Nanobody changes against an MgtE intracellular domain-containing protein

The site posed a mixed chemical problem: on a mostly helical surface, leucine and isoleucine lay among amides and charged side chains, so a binder had to cover greasy groups while satisfying their polar neighbours. The target was a magnesium transporter MgtE intracellular domain-containing protein, possibly just one domain of it. All structures and binding outcomes here were predicted, and none was measured.

Target sequence: MNIKTSSHYGLDKKAIDDLIESLDNQELENVPNIVKTIDSVQLAYFLSTSISDHKEKLVNILDQHLLSDALVHVVPDLQVEIIEILGIENTAKLLKLLDVEDIVAIVKDLDRKSIENVLYYLPNATQKLVEELLS

Starting nanobody: QVKLEESGGGLVQAGRSLRLSCAASEHLDSFGAMGWFRQAPGKERESVAVIFGNGGYTSYADSVKGRFTISRDNAKKTLYLQMNSLKPEDTAVYYCAALEPGPYGKYSWGQGTQVTVSS

Computed backbone of the complex, before any changes:
């Protein structure tokens, strides 16, 4: 999708309203159709501005590729919140879809225990490379 | 496609309890959401309770909060709805639903189980 202007990325009111309605009414099969009308930056913006109920639902049902693409665009505090919603094992599945540099950028802002726990579930080669770049 | 089979419905007096069960043909971990919906005669189907992920987050309709509890048993591949303090307004066909895995999944639905609450 070609986004026409920078103001369009964060303010597509129809898509936001439709997404909120679908989440509120548990019409969850509508979510993929709505999300494919927005890009990863717009999805990151929605996650950044949504209430906790919407974050909990969306993070659990959203396709992992779409969520991983959005994750790199959110601030560290929200990254931590998303990781807490997903849990350690599901976070590792999400991070496996990212380049090592993006993994490092995300995990560097976690506390040490969380870093160790997430990295443990990554493939050994990925774990070692991420640990090397963090040091 | 997942197969879902509801059981546990029936006729019950107001104030009593029922527990609905939904047996799934697949492991429940593969669904981002599973839930119970209901349809009363002449009304649209509405969400009752949905459980997300491996059971970390639940969402209930306002009309059932505090009375109904959704839960799952992954070993038995079974979703439950414990319905306490039943009211005549809870009379409906109750459907189990699971959001099929994948980026474009749709709800798979069971065939429904009738719950009738007499006053």
């Amino acid at each position: 999708m070609n986004i026409k202007t920078s103001s369009h990325y964060g303010l597509d009111k129809k898509a936001i309203d439709d997404l909120i309605e679908s989440l509120d009414n548990q019409e969850l099969e509508n979510v993929p159709n709505i999300v494919k009308t927005i890009d990863s930056v717009q999805l990151a913006y929605f996650l950044s501005t949504s209430i906790s109920d919407h974050k909990e639902k969306l993070v659990n049902i959203l396709d992992q590729h779409l969520l991983s693409d959005a994750l790199v665009h959110v601030v560290p505090d929200l990254q931590v919140e998303i990781i807490e919603i997903l849990g350690i094992e599901n976070t590792a599945k999400l991070l496996k879809l990212l380049d090592v540099e993006d993994i490092v950028a995300i995990v560097k802002d976690l506390d040490r225990k969380s870093i160790e726990n997430v990295l443990y579930y990554l493939p050994n080669a990925t774990q070692k490379l991420v640990e090397e770049l963090l040091s | 496609q997942v197969k879902l089979e509801e059981s546990g419905g029936g006729l019950v007096q107001a104030g009593r309890s029922l527990r609905l069960s939904c047996a799934a043909s697949e492991h429940l971990d593969s669904f981002g959401a599973m839930g119970w919906f209901r349809q009363a005669p002449g009304k649209e189907r509405e969400s009752v309770a949905v459980i997300f992920g491996n059971g970390g987050y639940t969402s209930y309709a306002d009309s059932v909060k505090g009375r109904f509890t959704i839960s799952r048993d992954n070993a038995k591949k079974t979703l439950y709805l414990q319905m306490n303090s039943l009211k005549p307004e809870d009379t409906a066909v109750y459907y189990c639903a699971a959001l099929e895995p994948g980026p474009y999944g749709k709800y798979s639905w069971g065939q429904g189980t009738q719950v009738t609450v007499s006053s």

Numbering ran sequentially along each chain, without an antibody scheme, and residues belong to the nanobody unless marked as the target's. Each mutant was made from, and compared with, the best design so far, called the parent sequence.

The first mutant, S59R, replaced a CDR2 serine that hydrogen-bonded to target Q26 and K57. With arginine swapped in, the nanobody ended up a far weaker predicted binder. No reliable pose emerged. A long cation probably fitted poorly beside the target's lysine.

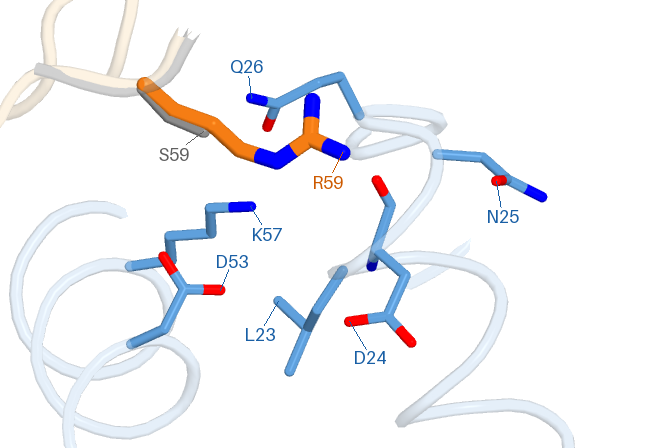
S59R overlaid on the parent's pose near target Q26 and K57, with the old side chain gray, the new one orange and target residues blue. Only one of the repeated predictions is pictured each time, with dashes for its possible hydrogen bonds; the description keeps to bonds found in a majority of the models.

S59H+P103F changed the same serine and a CDR3 proline that grazed target P32 and D63. This variant probably bound much less strongly. Its placement was uncertain, and either a ring crowding the serine's spot or a loop loosened by losing proline could have been responsible.

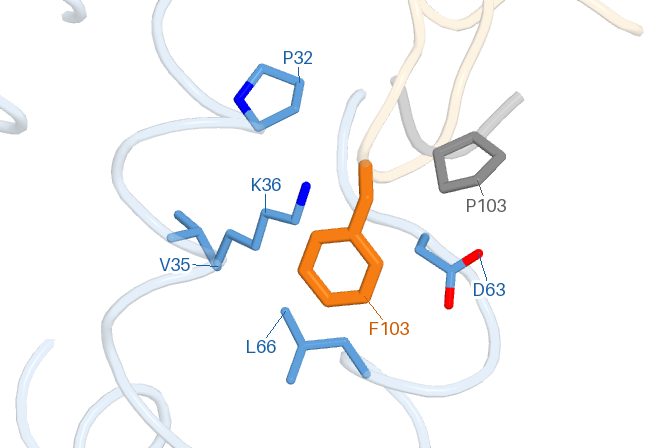
P103F near target P32, K36 and D63.

P103H+K106Y paired another replacement of that proline with one of a CDR3 lysine in faint contact with target E29. Together they made predicted binding far weaker. With no trustworthy pose, the loss of loop stiffness could not be separated from the loss of a charge near the glutamate.

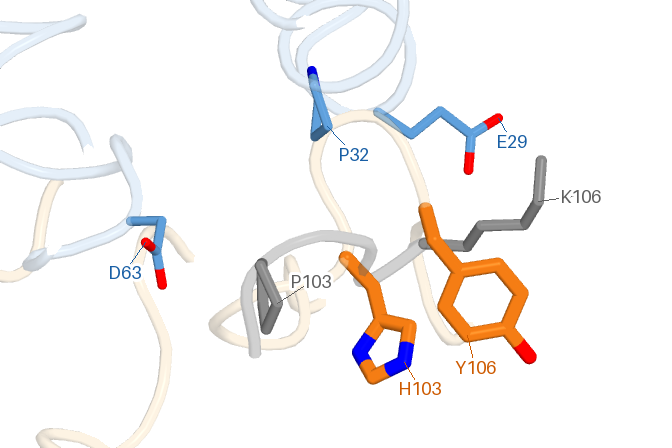
P103H+K106Y overlaid on the parent's pose near target E29, P32 and D63.

Y57N altered a CDR2 tyrosine that hydrogen-bonded to target D53 and lay against target D53, E56 and K57. Against the parent sequence, it was computed to be much weaker. The complex was poorly defined, perhaps because asparagine lacked both the ring's surface and its reach.

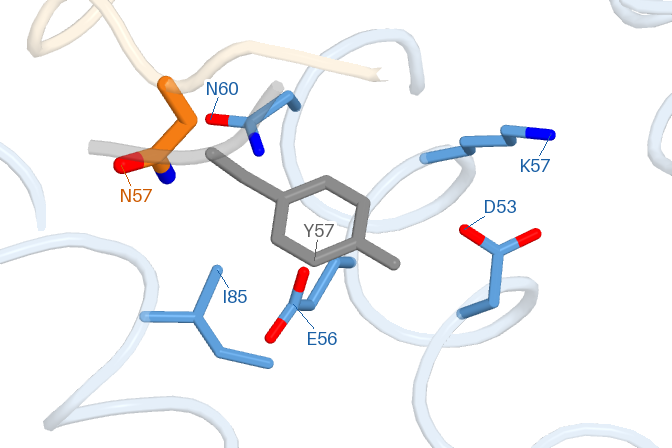
Y57N near target D53, E56 and K57.

Y57D put an acid in place of the same tyrosine. Per the model, it probably impaired recognition severely. Again no pose was dependable. The ring was gone here too, and a carboxylate would likely be repelled by target D53 and E56.

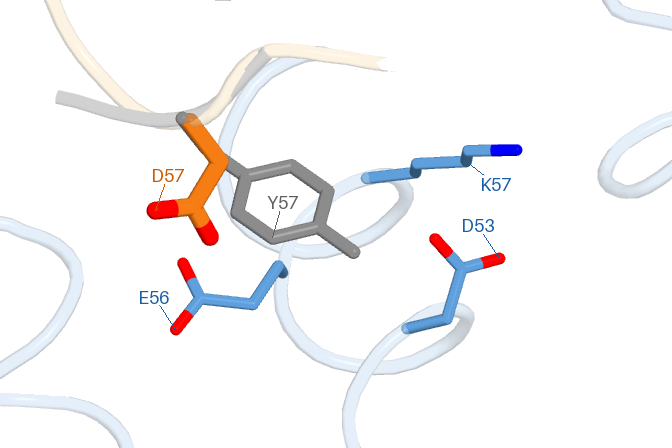
Y57D overlaid on the parent's pose near target D53, E56 and K57.

G53D added a side chain to a CDR2 glycine that only brushed target N60. The nanobody ended up a far weaker binder in the prediction and had no settled position. The acid may have been unwelcome, though the glycine's slight contact did not explain the result.

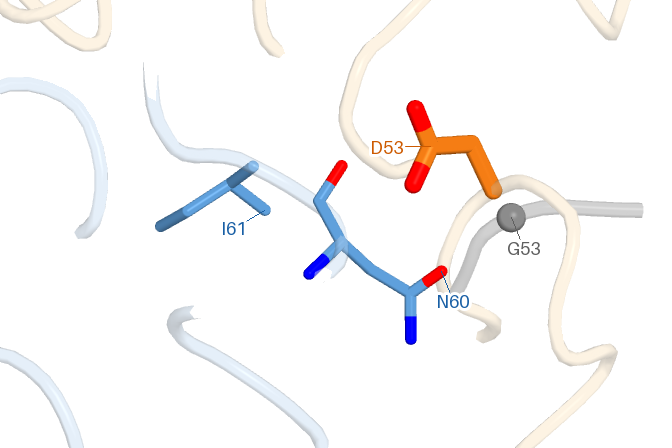
G53D overlaid on the parent's pose near target N60 and I61.

G53A+Y104R changed that glycine along with a CDR3 tyrosine lightly touching target P32 and K36. The variant probably bound far less strongly. It could not be placed with confidence. Arginine might have been repelled by the target's lysine, but neither change was tested alone.

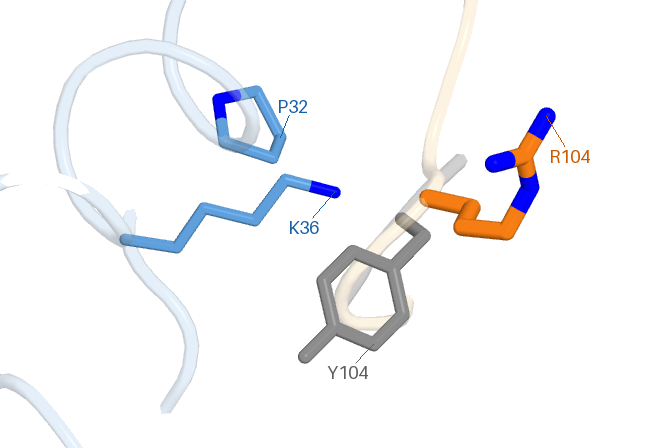
Y104R overlaid on the parent's pose near target P32 and K36.

F52W enlarged a CDR2 phenylalanine nestled among target L28, K57, N60 and I61. This made modelled binding much weaker. No convincing complex formed, suggesting that the fused rings of tryptophan were too broad for the space.

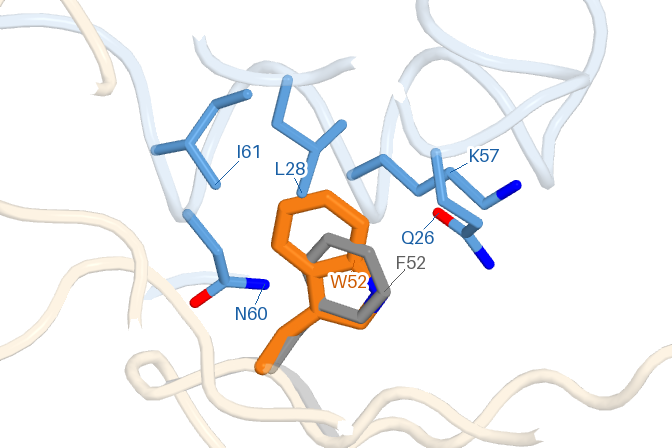
F52W overlaid on the parent's pose among target L28, K57, N60 and I61.

G32V+G53K replaced two glycines, one in CDR1 skimming target N60 and I61 and the one in CDR2 skimming target N60. Compared with the parent sequence, predicted binding was stronger, and the pair was carried forward. Both new residues only grazed target N60. Elsewhere, N54 gained a backbone hydrogen bond to target N60 and S59 bonded to target D53, while L99 lost its packing against target I61. The benefit may have come indirectly from how the loops sat, and this mutant could not apportion it.

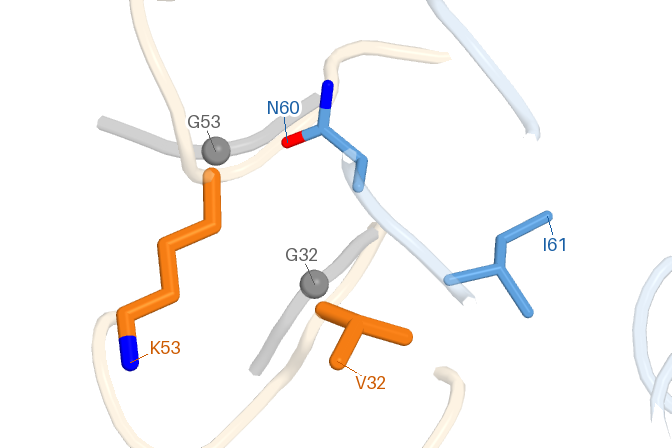
G32V+G53K near target N60 and I61.

Y57F+Y107V changed two tyrosines. Y57 still bonded to target D53 and lay against it and target E56. Y107, in CDR3, covered target L28 and E29, hydrogen-bonded to the backbone of target Q26, and used its own backbone to bond to target E29. The model indicated that recognition was probably badly impaired, and gave no reliable pose. Two hydroxyls and a ring had gone at once, and any could have mattered.

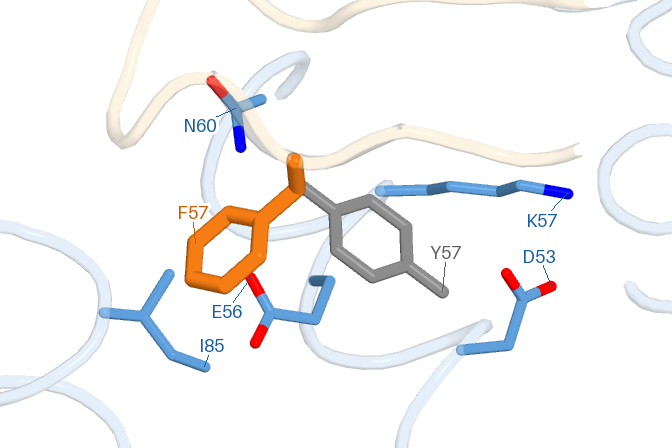
Y57F overlaid on the parent's pose near target D53, E56 and K57.

F52Y added a hydroxyl to the ring sitting among target L28, K57, N60 and I61. With tyrosine swapped in, the nanobody ended up a stronger predicted binder and became the parent sequence. Y52 kept that packing and hydrogen-bonded to target Q26. Framework S47 gained a bond to the backbone of target N25, and S59 now held target Q26 through a backbone bond, giving up its earlier bonds to target Q26 and D53. Framework F37 no longer lay against target Q26. Unlike tryptophan, tyrosine apparently reached a polar partner without widening the ring.

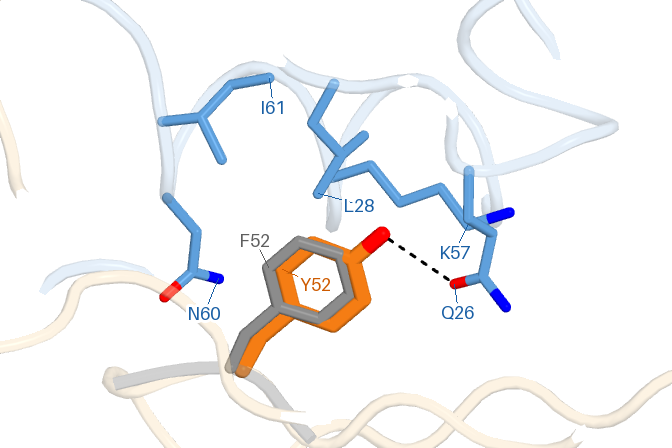
F52Y among target Q26, L28, K57, N60 and I61.

A33Y replaced a CDR1 alanine in marginal contact with target L28. The variant probably bound much less strongly. Its pose was unresolved, plausibly because a second large ring crowded the patch that Y52 already occupied.

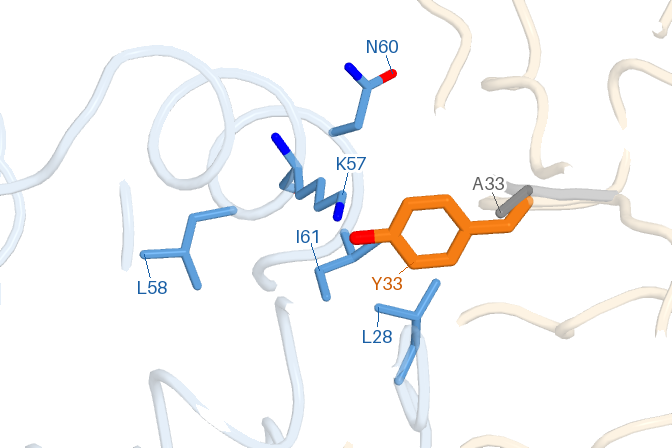
A33Y overlaid on the parent's pose near target L28, K57 and I61.

G102I changed a CDR3 glycine that just reached target P32. It made predicted binding about the same and was not retained. Isoleucine rested against target P32 and D63, and S47 gained a hydrogen bond to target Q26. Extra contact at this apparently peripheral spot seemed to be worth little.

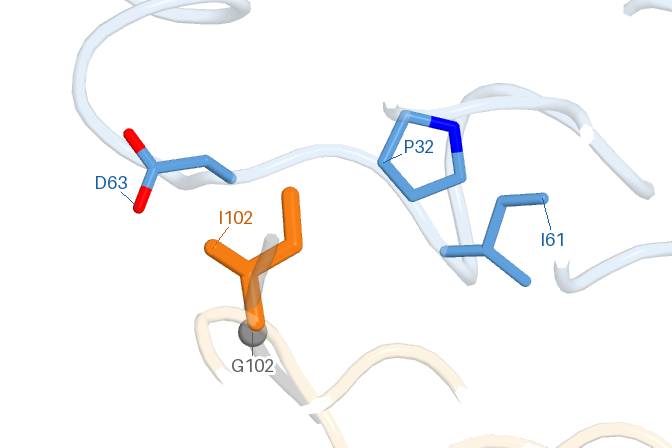
G102I near target P32, I61 and D63.

K53G restored the original glycine where lysine by now made a backbone hydrogen bond to target N60. Relative to the parent sequence, computed binding was far weaker. The pose shifted, and glycine merely brushed target N60. N54 lost its hydrogen bonds to that asparagine, and Y107 lost its backbone bond to target E29. This isolated the value of K53, which perhaps held CDR2 in register. The contacts did not show why lysine served where aspartate had not.

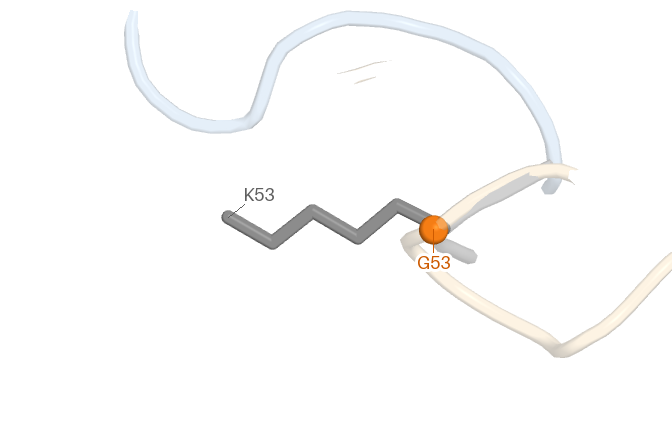
K53G, with the parent nanobody overlaid on the mutant's pose.

Y107H shrank the ring that covered target L28 and E29 and bonded to the backbone of target Q26. According to the model, it probably impaired recognition greatly. No firm pose was found. Histidine can donate a hydrogen bond, but likely fell short of the hydroxyl's reach.

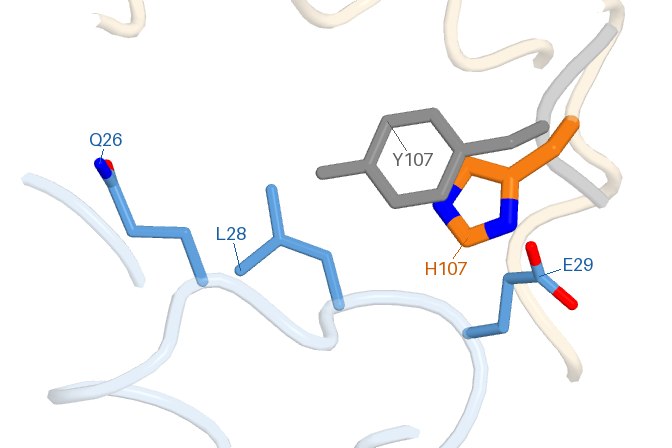
Y107H overlaid on the parent's pose near target Q26, L28 and E29.

V32G+Y107F removed a valine that by now leaned on target I61, along with the Y107 hydroxyl. The nanobody ended up a much weaker modelled binder. F107 kept the packing and the backbone bond to target E29 but lost the bond to target Q26, and G32 only skimmed target N60 and I61. S47 and S59 lost their backbone-mediated bonds to target N25 and Q26, while L99 traded target L28 for I61. The hydroxyl may have anchored this polar network, although the glycine could share the blame.

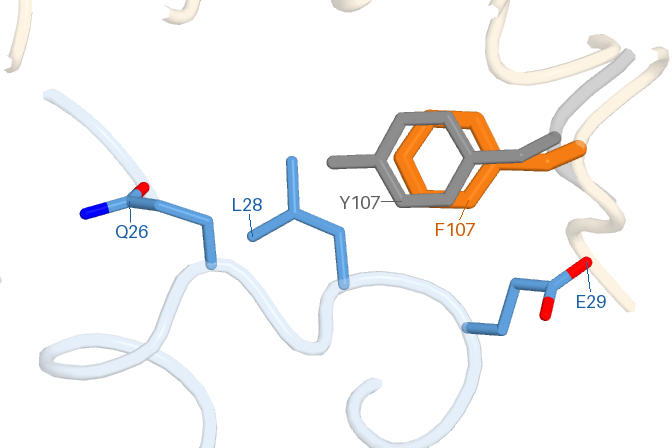
Y107F near target Q26, L28 and E29.

Y107R put a cation in place of the same tyrosine, beside target E29. This variant probably bound far less strongly. There was no credible pose, so any attraction to the glutamate apparently could not replace a flat ring tipped with a hydroxyl.

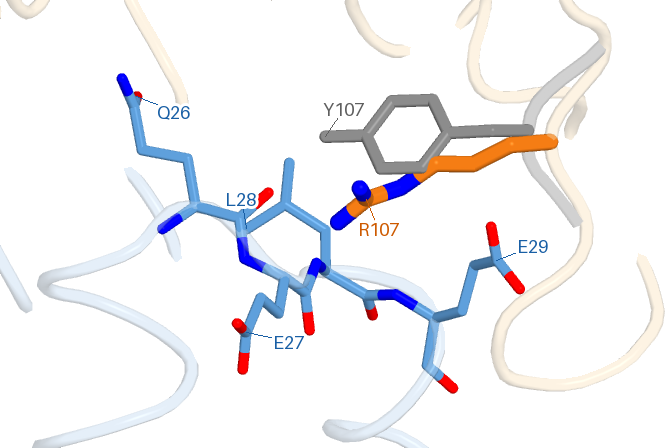
Y107R overlaid on the parent's pose near target Q26, L28 and E29.

V32N exchanged the valine against target I61 for an amide of similar size. It made predicted binding stronger and was kept. N32 also packed against target I61, with no new hydrogen bond, and L99 regained contact with that isoleucine. Losing valine's branch near the backbone may have made room, but L99 had also regained this contact in V32G+Y107F, so the contacts explained the gain only partly.

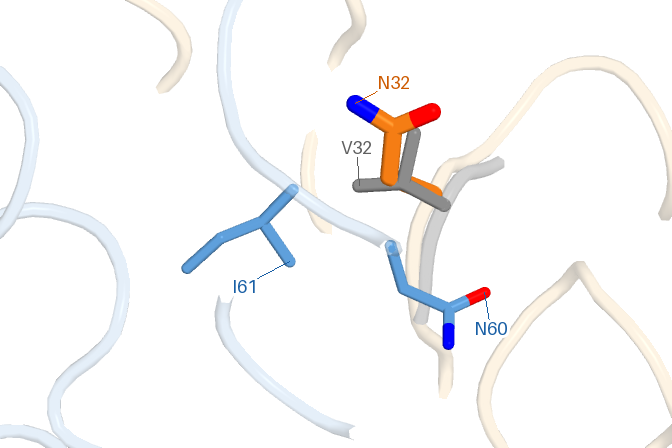
V32N near target N60 and I61.

That mutant was the best overall. It carried G32N+F52Y+G53K, had a confidently modelled interface, and was predicted to bind far better than the starting nanobody.

Final sequence: QVKLEESGGGLVQAGRSLRLSCAASEHLDSFNAMGWFRQAPGKERESVAVIYKNGGYTSYADSVKGRFTISRDNAKKTLYLQMNSLKPEDTAVYYCAALEPGPYGKYSWGQGTQVTVSS

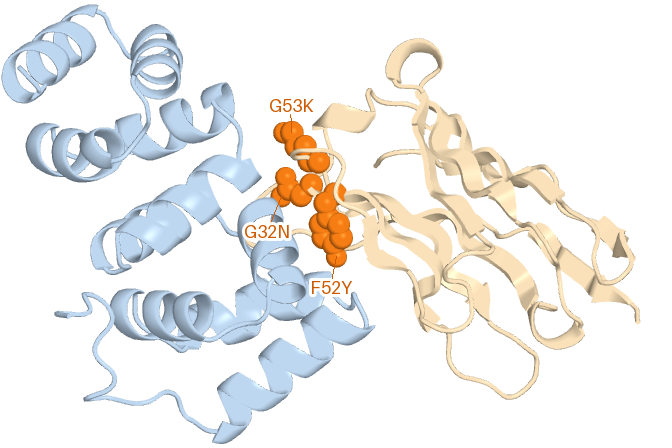
The final complex, with the target pale blue, the nanobody pale orange and side chains that differ from the start as orange spheres.

For this target, the predictions favored tyrosines that combined packing with a hydrogen bond: Y52 among target L28, K57, N60 and I61 while reaching target Q26, Y57 at target D53 and E56, and Y107 over target L28 and E29 while reaching the backbone of target Q26. They favored lysine at 53, next to N54, which in the final design bonded to target N60 and N90 and lay against target L86. A compact asparagine was preferred at 32, sharing target I61 with L99. Small residues, S47, V50 and S59, surrounded target Q26.

The predictions disfavored tryptophan at 52, tyrosine at 33, arginine at 59, glycine or aspartate at 53, short polar residues at 57, and histidine or arginine at 107. Changes at 103, 104 and 106 appeared only in combinations predicted to be much weaker, so their separate effects remained unknown, and isoleucine at 102 brought no predicted gain.